The target is a bacterial HEPN domain-containing protein. Its binding site combines the face of a helix near the N-terminus with part of a later helix and the loop that follows it.

Target sequence: MNDPQTEFARQWIKKAENDVITARQTLALEDGPTDTPCFHAQQAVEKSLKALLTVNSIVFPYTHDVIALLDMSIDLMAELACFREVCAELSAYGVDVRYPGDFVDPPREDAHSALKVAENITSLIKNKVDRLLANESGGSCKQ

The starting binder is a 64-residue helical miniprotein: SQKEILESLIKEMEEALKKNPDDPELRFIFQMSQVLAGDEGEPELMKLIIEFAKKVIEEMRKRQ

Predicted starting complex, target first:
Amino acid sequence: MNDPQTEFARQWIKKAENDVITARQTLALEDGPTDTPCFHAQQAVEKSLKALLTVNSIVFPYTHDVIALLDMSIDLMAELACFREVCAELSAYGVDVRYPGDFVDPPREDAHSALKVAENITSLIKNKVDRLLANESGGSCKQ
Amino acid sequence: SQKEILESLIKEMEEALKKNPDDPELRFIFQMSQVLAGDEGEPELMKLIIEFAKKVIEEMRKRQ
Repeated sequence: MNDPQTEFARQWIKKAENDVITARQTLALEDGPTDTPCFHAQQAVEKSLKALLTVNSIVFPYTHDVIALLDMSIDLMAELACFREVCAELSAYGVDVRYPGDFVDPPREDAHSALKVAENITSLIKNKVDRLLANESGGSCKQ
Repeated sequence: SQKEILESLIKEMEEALKKNPDDPELRFIFQMSQVLAGDEGEPELMKLIIEFAKKVIEEMRKRQ
């Protein structure tokens, strides 16, 4: 069994990839909802960032604030800095329990943009996490 | 419930940390448990952290 950081990082990535799949499949429905794919896009980014922090043994607060998680993650992965503005936009899709009647469904083009951001960030972070874990297990530091 | 089980384990780990404040695995599991206790939407992660918390507590009991 791997250490807990490895196990949780892999589970966060698995859940993030499931959110990407859900967003993609839902948005592929011609007349499907646009709010649900945006929610899952935000969830994918949130979980991807949590995976990166977890594999580096960095404790993060219980939060849905993608910007807070991103700001903690930039020191670990400088290439994430260019996503700050789009992550701020994405952050609005995470939870909306106070104004259900005031919520306007995102335009479909905005849902497609949110999905693309989620795919990019999740892929970048997965590749980084996979490389870090390969060095630990395949780096043969004990050989 | 899983949340109630985890909150009980968090209290036990907190007491164990008073005796072993520099144990890195205990510290990580304790901190991650606090995060996941607030995240009701991830039952698979909740189950996993409960398993690790029980394991780390059992290992510490063996060392006493």

All structures here are computed, and each effect on binding comes from a calculated interface score rather than a measurement.

At the outset, binder helix 2 runs from target P4 and Q5, past F8 and W12, to the target loop bearing V59, F60 and Y62. Binder helix 3 lies along target E7, F8, Q11, W12 and K15. Each step makes substitutions in the incumbent, the best design so far, and is judged against it.

## Step 1: Positions 28 and 49

What does F28W+I49A do to the starting design?

It is predicted to stabilize the complex, and both substitutions enter the incumbent. On binder helix 2, F28 touches only target P4 and Q5, whereas the larger tryptophan also reaches F8, T54, S57 and V59. On helix 3, binder A49 still meets target F8, although binder F52 loses that contact. The broad indole ring plausibly helps by bridging the target's helix and loop, but neither substitution is tested alone.

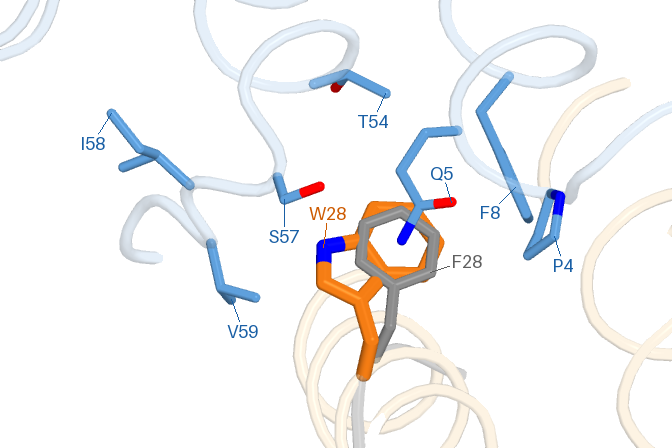
F28W, with the old side chain gray, the new one orange, and target P4, Q5, F8, T54, S57, I58 and V59 blue. Each close-up shows one of several predicted models, with close polar atoms joined by dashes; the text follows the consensus of the predictions, so the two can differ.

## Step 2: Positions 25, 36 and 52

How does E25K+L36Y+F52A fare?

It is far inferior by the score and is discarded. Binder F52 covers target M1, D3, P4 and E7, while alanine only grazes P4. Binder K25 keeps its contact with target P4, and binder Y36 adds a hydrogen bond to target W12. Elsewhere, interactions with target F60, Y62 and K47 disappear. Removing the ring at 52 is a likely cost, though the three effects are entangled.

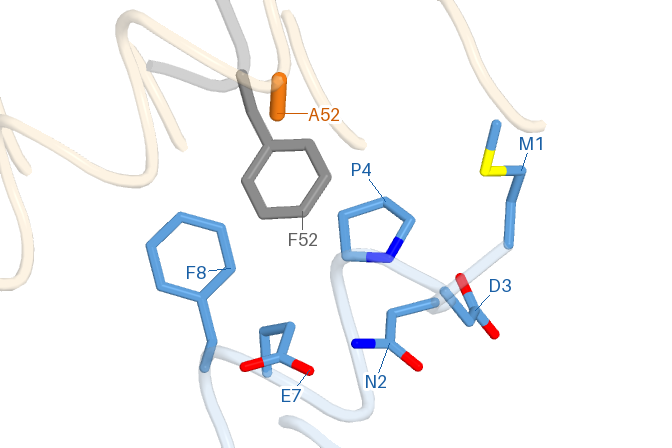
F52A beside target M1, N2, D3, P4, E7 and F8.

## Step 3: Position 56

Does V56I make a difference?

It leaves predicted stability about unchanged and is not kept. Neither valine nor isoleucine at this spot on binder helix 3 makes lasting contact with the target, so the extra carbon apparently has nothing to add.

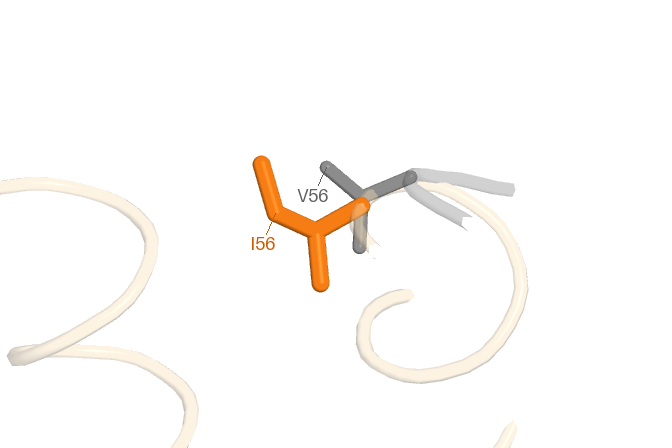
V56I, with no target residue near enough to draw.

## Step 4: Positions 29, 35 and 51

What follows from I29L+V35L+E51V?

The trio is predicted to destabilize the complex greatly, so the incumbent stands. The binder sits differently: its residue 35 leaves target F60 and Y62 for F8, Q11, W12 and K15. Binder residue 29 loses target P4, and residue 51 its faint touch on target M1. Even modest changes in shape may favor another arrangement, but which substitution drives this one is unknown.

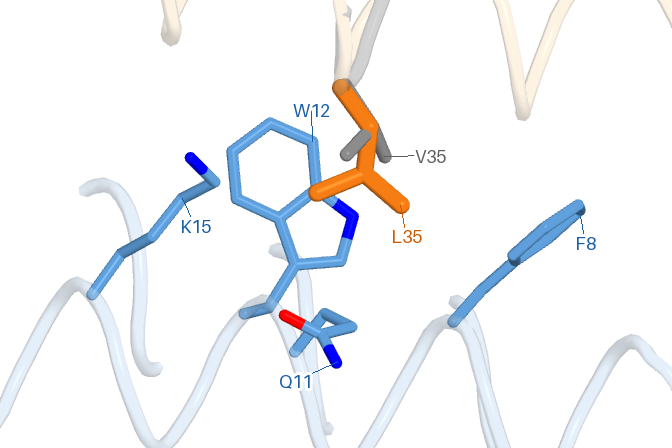
V35L near target F8, Q11, W12 and K15, with the old binder overlaid on the new pose.

## Step 5: Position 36

What does L36Y do by itself?

It is inferior by the score and is set aside. Like leucine, tyrosine on binder helix 2 rests against target F8 and W12, and it adds a hydrogen bond to W12. Binder E42 gains a salt bridge to target K15. However, binder V35 loses target F60, and the backbone of binder G38 loses its hydrogen bond to target Y62. In this setting, accommodating the ring seems to cost more than the new bonds repay.

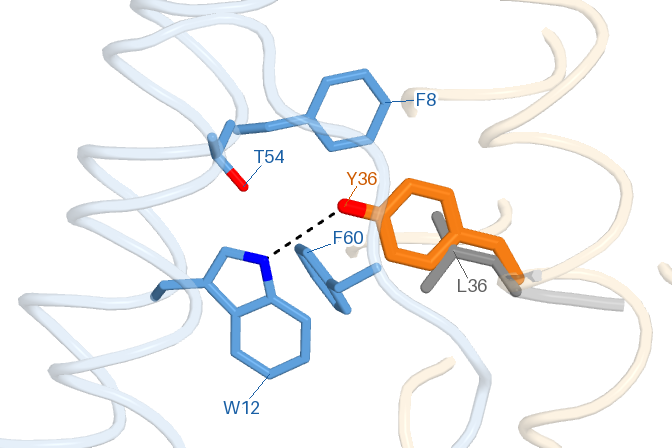
L36Y among target F8, W12, T54 and F60.

## Step 6: Positions 25, 35 and 39

How does E25P+V35I+D39E compare?

It is about level by the score, and the incumbent stays. In the binder's loop, the longer E39 forms a salt bridge with target K50 but also approaches the like-charged target E46, so attraction and repulsion may cancel. Binder P25 gives up target P4, binder I35 keeps target F60 but loses Y62, and binder M32 picks up target F8.

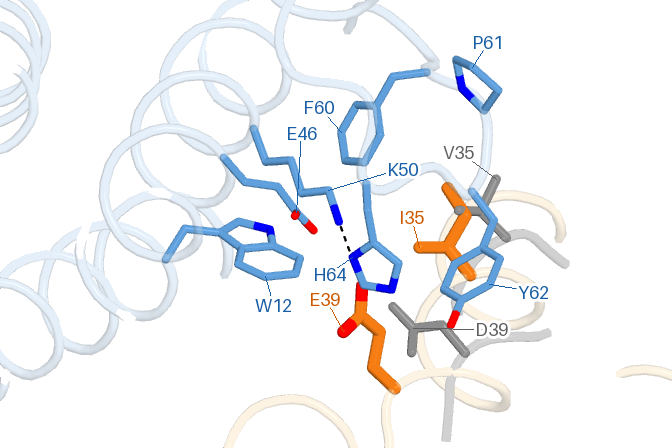
D39E and V35I with target W12, E46, K50, F60, P61, Y62 and H64.

## Step 7: Position 52

What is the effect of F52L?

It is predicted to destabilize the complex severely and is dropped. In the incumbent, this helix 3 phenylalanine lies over target M1, D3, P4 and E7. The variant cannot be placed reliably, so its contacts are unknown. Together with the alanine in step 2, this suggests that the target's N-terminal patch needs a broad ring that smaller hydrophobic groups cannot replace.

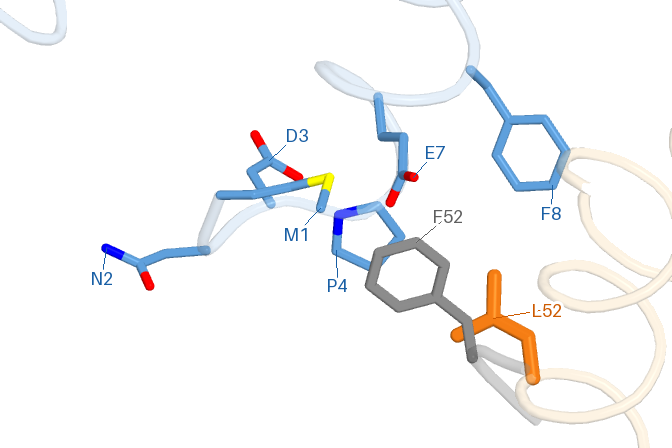
F52L with target M1, N2, D3, P4, E7 and F8.

## Step 8: Position 38

What happens with G38Q?

It is superior by the score and joins the incumbent. At the end of binder helix 2, glycine makes a backbone hydrogen bond to target Y62, whereas glutamine lies against that tyrosine. Having a side chain to cover the aromatic ring may explain the gain, as may glutamine's greater preference for a helix.

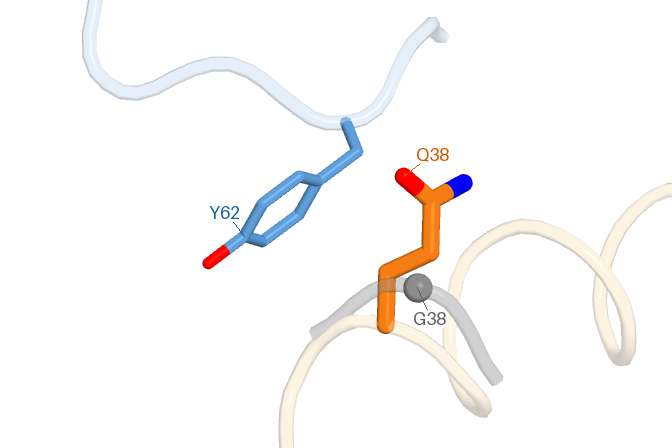
G38Q next to target Y62.

## Step 9: Positions 45 and 48

Where does L45Y+L48T leave the design?

It is much inferior by the score and goes no further. The two leucines on binder helix 3 together cover target E7, F8, Q11 and W12, and no dependable bound arrangement emerges once they are replaced. Tyrosine may crowd this surface, or the small, polar threonine may leave it exposed. The paired change cannot distinguish the two.

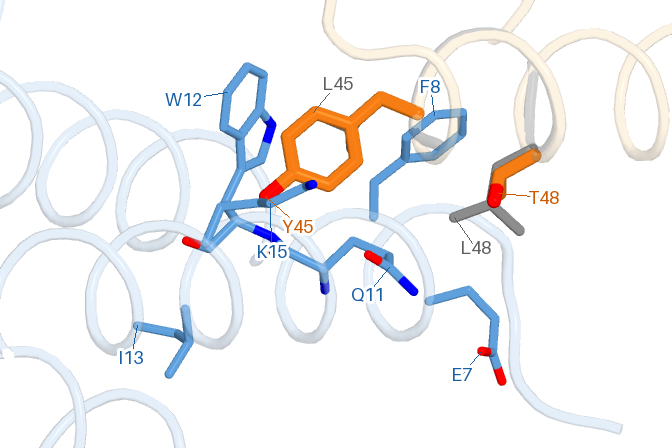
L45Y+L48T overlaid on the earlier design's pose, with target E7, F8, Q11, W12, I13 and K15.

## Step 10: Position 48

How does the complex respond to L48A?

A large destabilization is predicted, so leucine stays. Binder L48 spans target E7, F8 and Q11, while alanine reaches only F8. Nearby packing also changes: binder I29 and M32 gain target F8, binder A49 loses it, and I29 leaves target P4. A methyl group seems too short to fill the space between the helices.

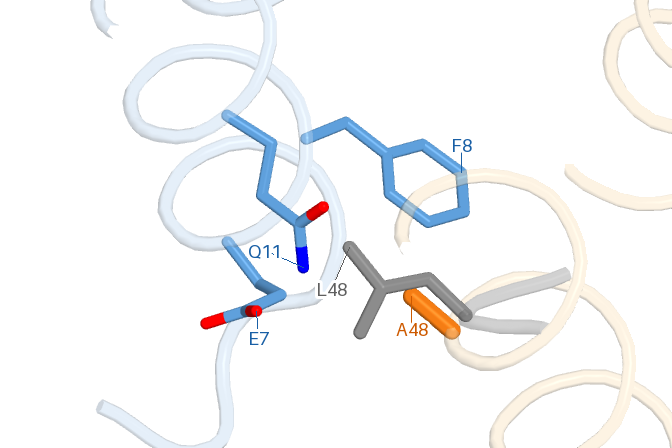
L48A facing target E7, F8 and Q11.

## Step 11: Position 25

What does E25P do alone?

Predicted stability is about the same, and the substitution is not adopted. Proline on binder helix 2 forfeits the glutamate's contact with target P4, and binder L48 slips off target Q11. Neither contact appears to contribute much here.

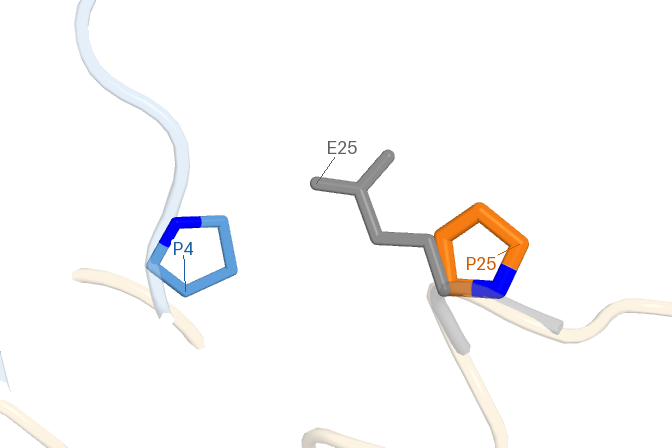
E25P near target P4.

## Step 12: Position 48

What comes of L48F?

It proves far inferior by the score and is rejected. Phenylalanine retains target F8 and Q11 but loses E7. On the neighboring helix, binder M32 parts from target V59, and binder V35 from target F60. The rigid ring may pry helix 2 away from the target loop. Since alanine also fares badly, fit seems to matter more than bulk at this position.

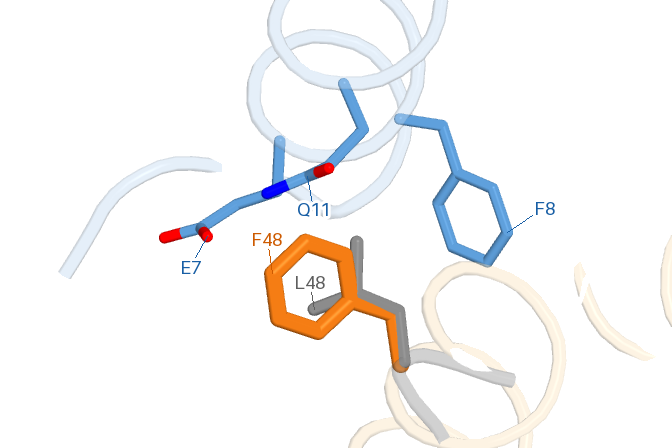
L48F against target E7, F8 and Q11.

## Step 13: Position 32

How does M32F affect the interface?

It is predicted to destabilize the complex sharply, and methionine remains. From the middle of helix 2, binder M32 contacts target V59 and F60. Phenylalanine keeps F60 and reaches target F8 and T54, but both it and binder W28 lose V59. A flexible chain probably fits beside the tryptophan more easily than another stiff ring does.

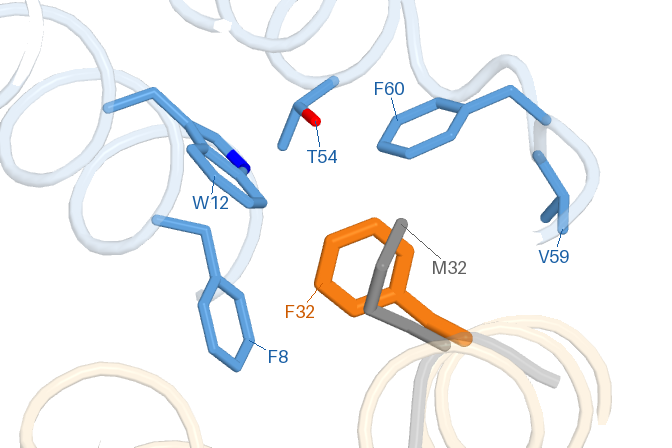
M32F amid target F8, W12, T54, V59 and F60.

## Step 14: Positions 28 and 45

What does W28Y+L45I bring?

The pair roughly ties with the incumbent by the score and is not carried forward. Binder Y28 keeps target P4, Q5, S57 and V59 but lacks tryptophan's contacts with F8 and T54 and its hydrogen bond to the S57 backbone. Binder I45 retains target F8, Q11 and W12. In the binder's loop, E42 gains target K15, while D39 pairs with target K50 and nears the like-charged E46. The substitutions could each be neutral or could offset one another.

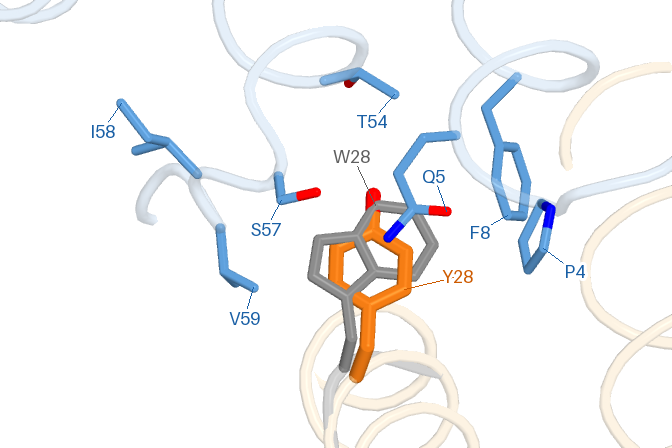
W28Y with target P4, Q5, F8, T54, S57, I58 and V59.

## Step 15: Position 31

How does Q31Y turn out?

It is inferior by the score, so glutamine is retained. Either side chain on binder helix 2 touches target V59, and the ring finds no additional partner. The contacts do not explain the decline.

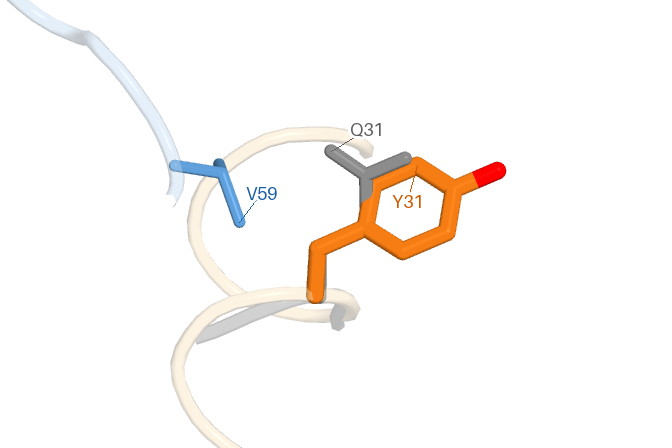
Q31Y beside target V59.

## Step 16: Positions 25 and 28

What results from E25L+W28L?

The pair is predicted to destabilize the complex strongly and is discarded. Of the target residues that tryptophan reaches, binder L28 keeps only P4, and binder L25 has no stable partner. The binder shifts: its M32 trades target V59 for F8, its L36 leaves target F8, and its D39 leaves target Y62. Losing the indole is the likelier cause, since step 11 removes the contact at 25 without evident cost, but W28L is not isolated.

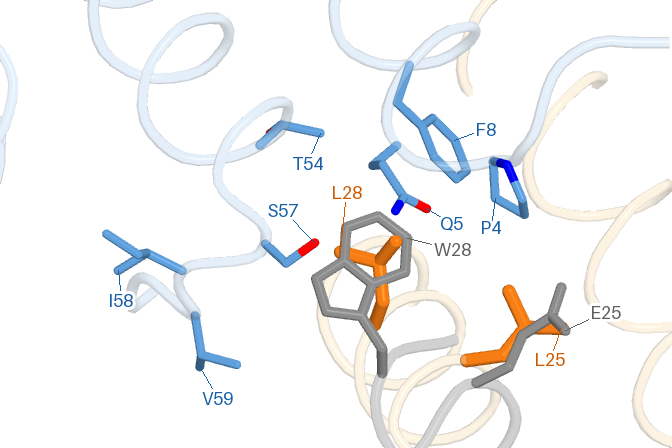
W28L and E25L with target P4, Q5, F8, T54, S57, I58 and V59.

## Step 17: Position 45

What does L45I do on its own?

It is predicted to stabilize the complex and becomes part of the incumbent. Isoleucine meets the same target residues as leucine, F8, Q11 and W12, while nearby binder E42 gains packing against target K15 and K47. Branching closer to the backbone may seat this end of helix 3 more snugly. The result also suggests that W28Y cancels this benefit in step 14.

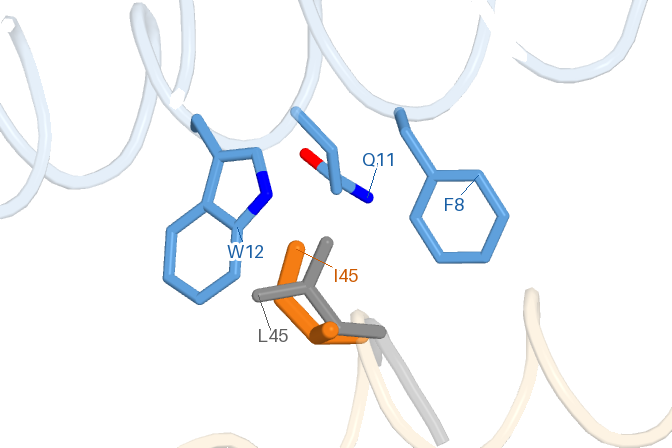
L45I facing target F8, Q11 and W12.

## Step 18: Position 56

How does V56I behave in the present incumbent?

It is again essentially even by the score and is left out. Binder residue 56 stays clear of the target with either side chain. Binder E42 comes near the like-charged target D19, with no apparent net penalty.

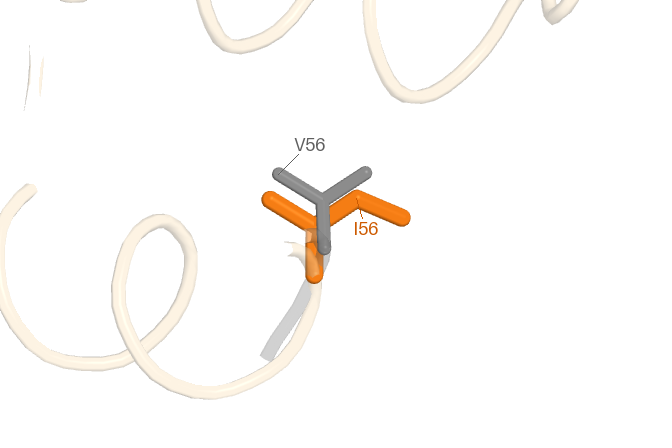
V56I, with no target residue within drawing range.

## Step 19: Positions 16, 36 and 57

What is the outcome of A16L+L36Y+I57V?

It is superior by the score, and all three substitutions are kept. Binder Y36 retains target F8 and W12, hydrogen-bonds to W12 and now also reaches F60. Binder V35 exchanges target F60 for P61, and binder W28 loses target V59. Binder E42 gains target W12 and a salt bridge to K15, while giving up packing against K47.

Binder residues 16, on helix 1, and 57, on helix 3, make no persistent target contact before or after, though they might adjust how the helices sit together. Because L36Y alone is unfavorable in step 5, its value probably depends on these companions or on the G38Q and L45I acquired since.

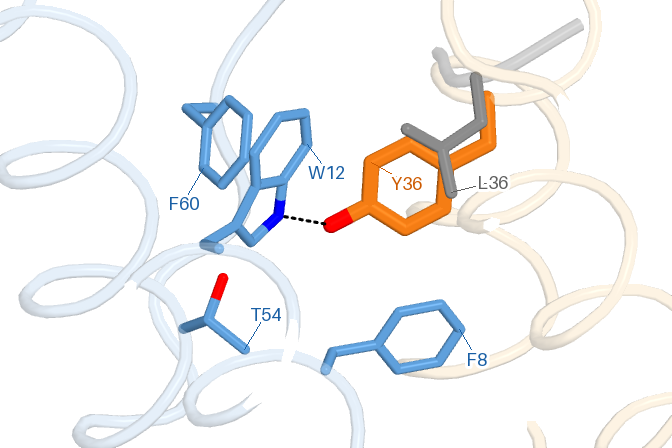
L36Y with target F8, W12, T54 and F60.

## The resulting design

The best design overall carries A16L+F28W+L36Y+G38Q+L45I+I49A+I57V. It is far superior to the start by the score, and its interface is predicted with confidence.

Final sequence: SQKEILESLIKEMEELLKKNPDDPELRWIFQMSQVYAQDEGEPEIMKLAIEFAKKVVEEMRKRQ

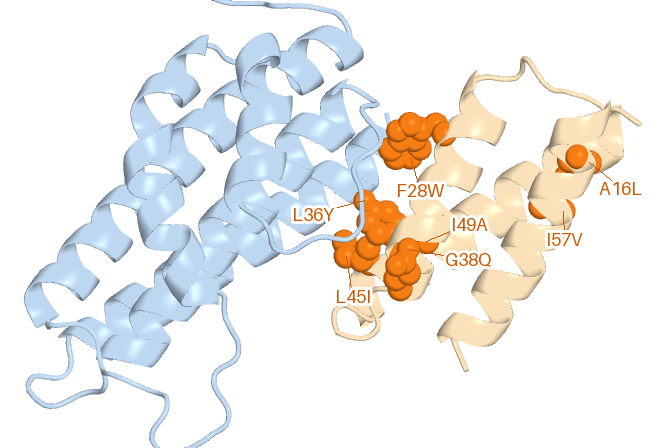
The whole final complex, with the target pale blue, the binder pale orange and side chains that differ from the start as orange spheres.

## What this target wants

The predictions favor closely fitted hydrophobic packing around target P4, F8 and W12, extending to the loop from S57 to Y62. Broad aromatic rings suit the P4 end: tryptophan at binder 28, which also hydrogen-bonds to the target S57 backbone, and phenylalanine at binder 52. Along the target helix, medium-sized aliphatic side chains do best, with isoleucine at binder 45 and leucine at 48.

Facing the target loop, the preferred binder residues are flexible M32 and the glutamines Q31 and Q38. At the edge, acidic binder E42 and E44 complement target K15, and E42 also pairs with target K47. Tyrosine at binder 36 can hydrogen-bond to target W12, but is favored only in combination with other changes.

The predictions argue against replacing the rings at binder 28 or 52 with aliphatic groups, shrinking L48, or placing aromatic rings at 31, 32 or 48. They also disfavor the combinations L45Y+L48T and I29L+V35L+E51V, while E25P and V56I offer no clear gain. A new contact is worth weighing against the neighboring contacts it displaces.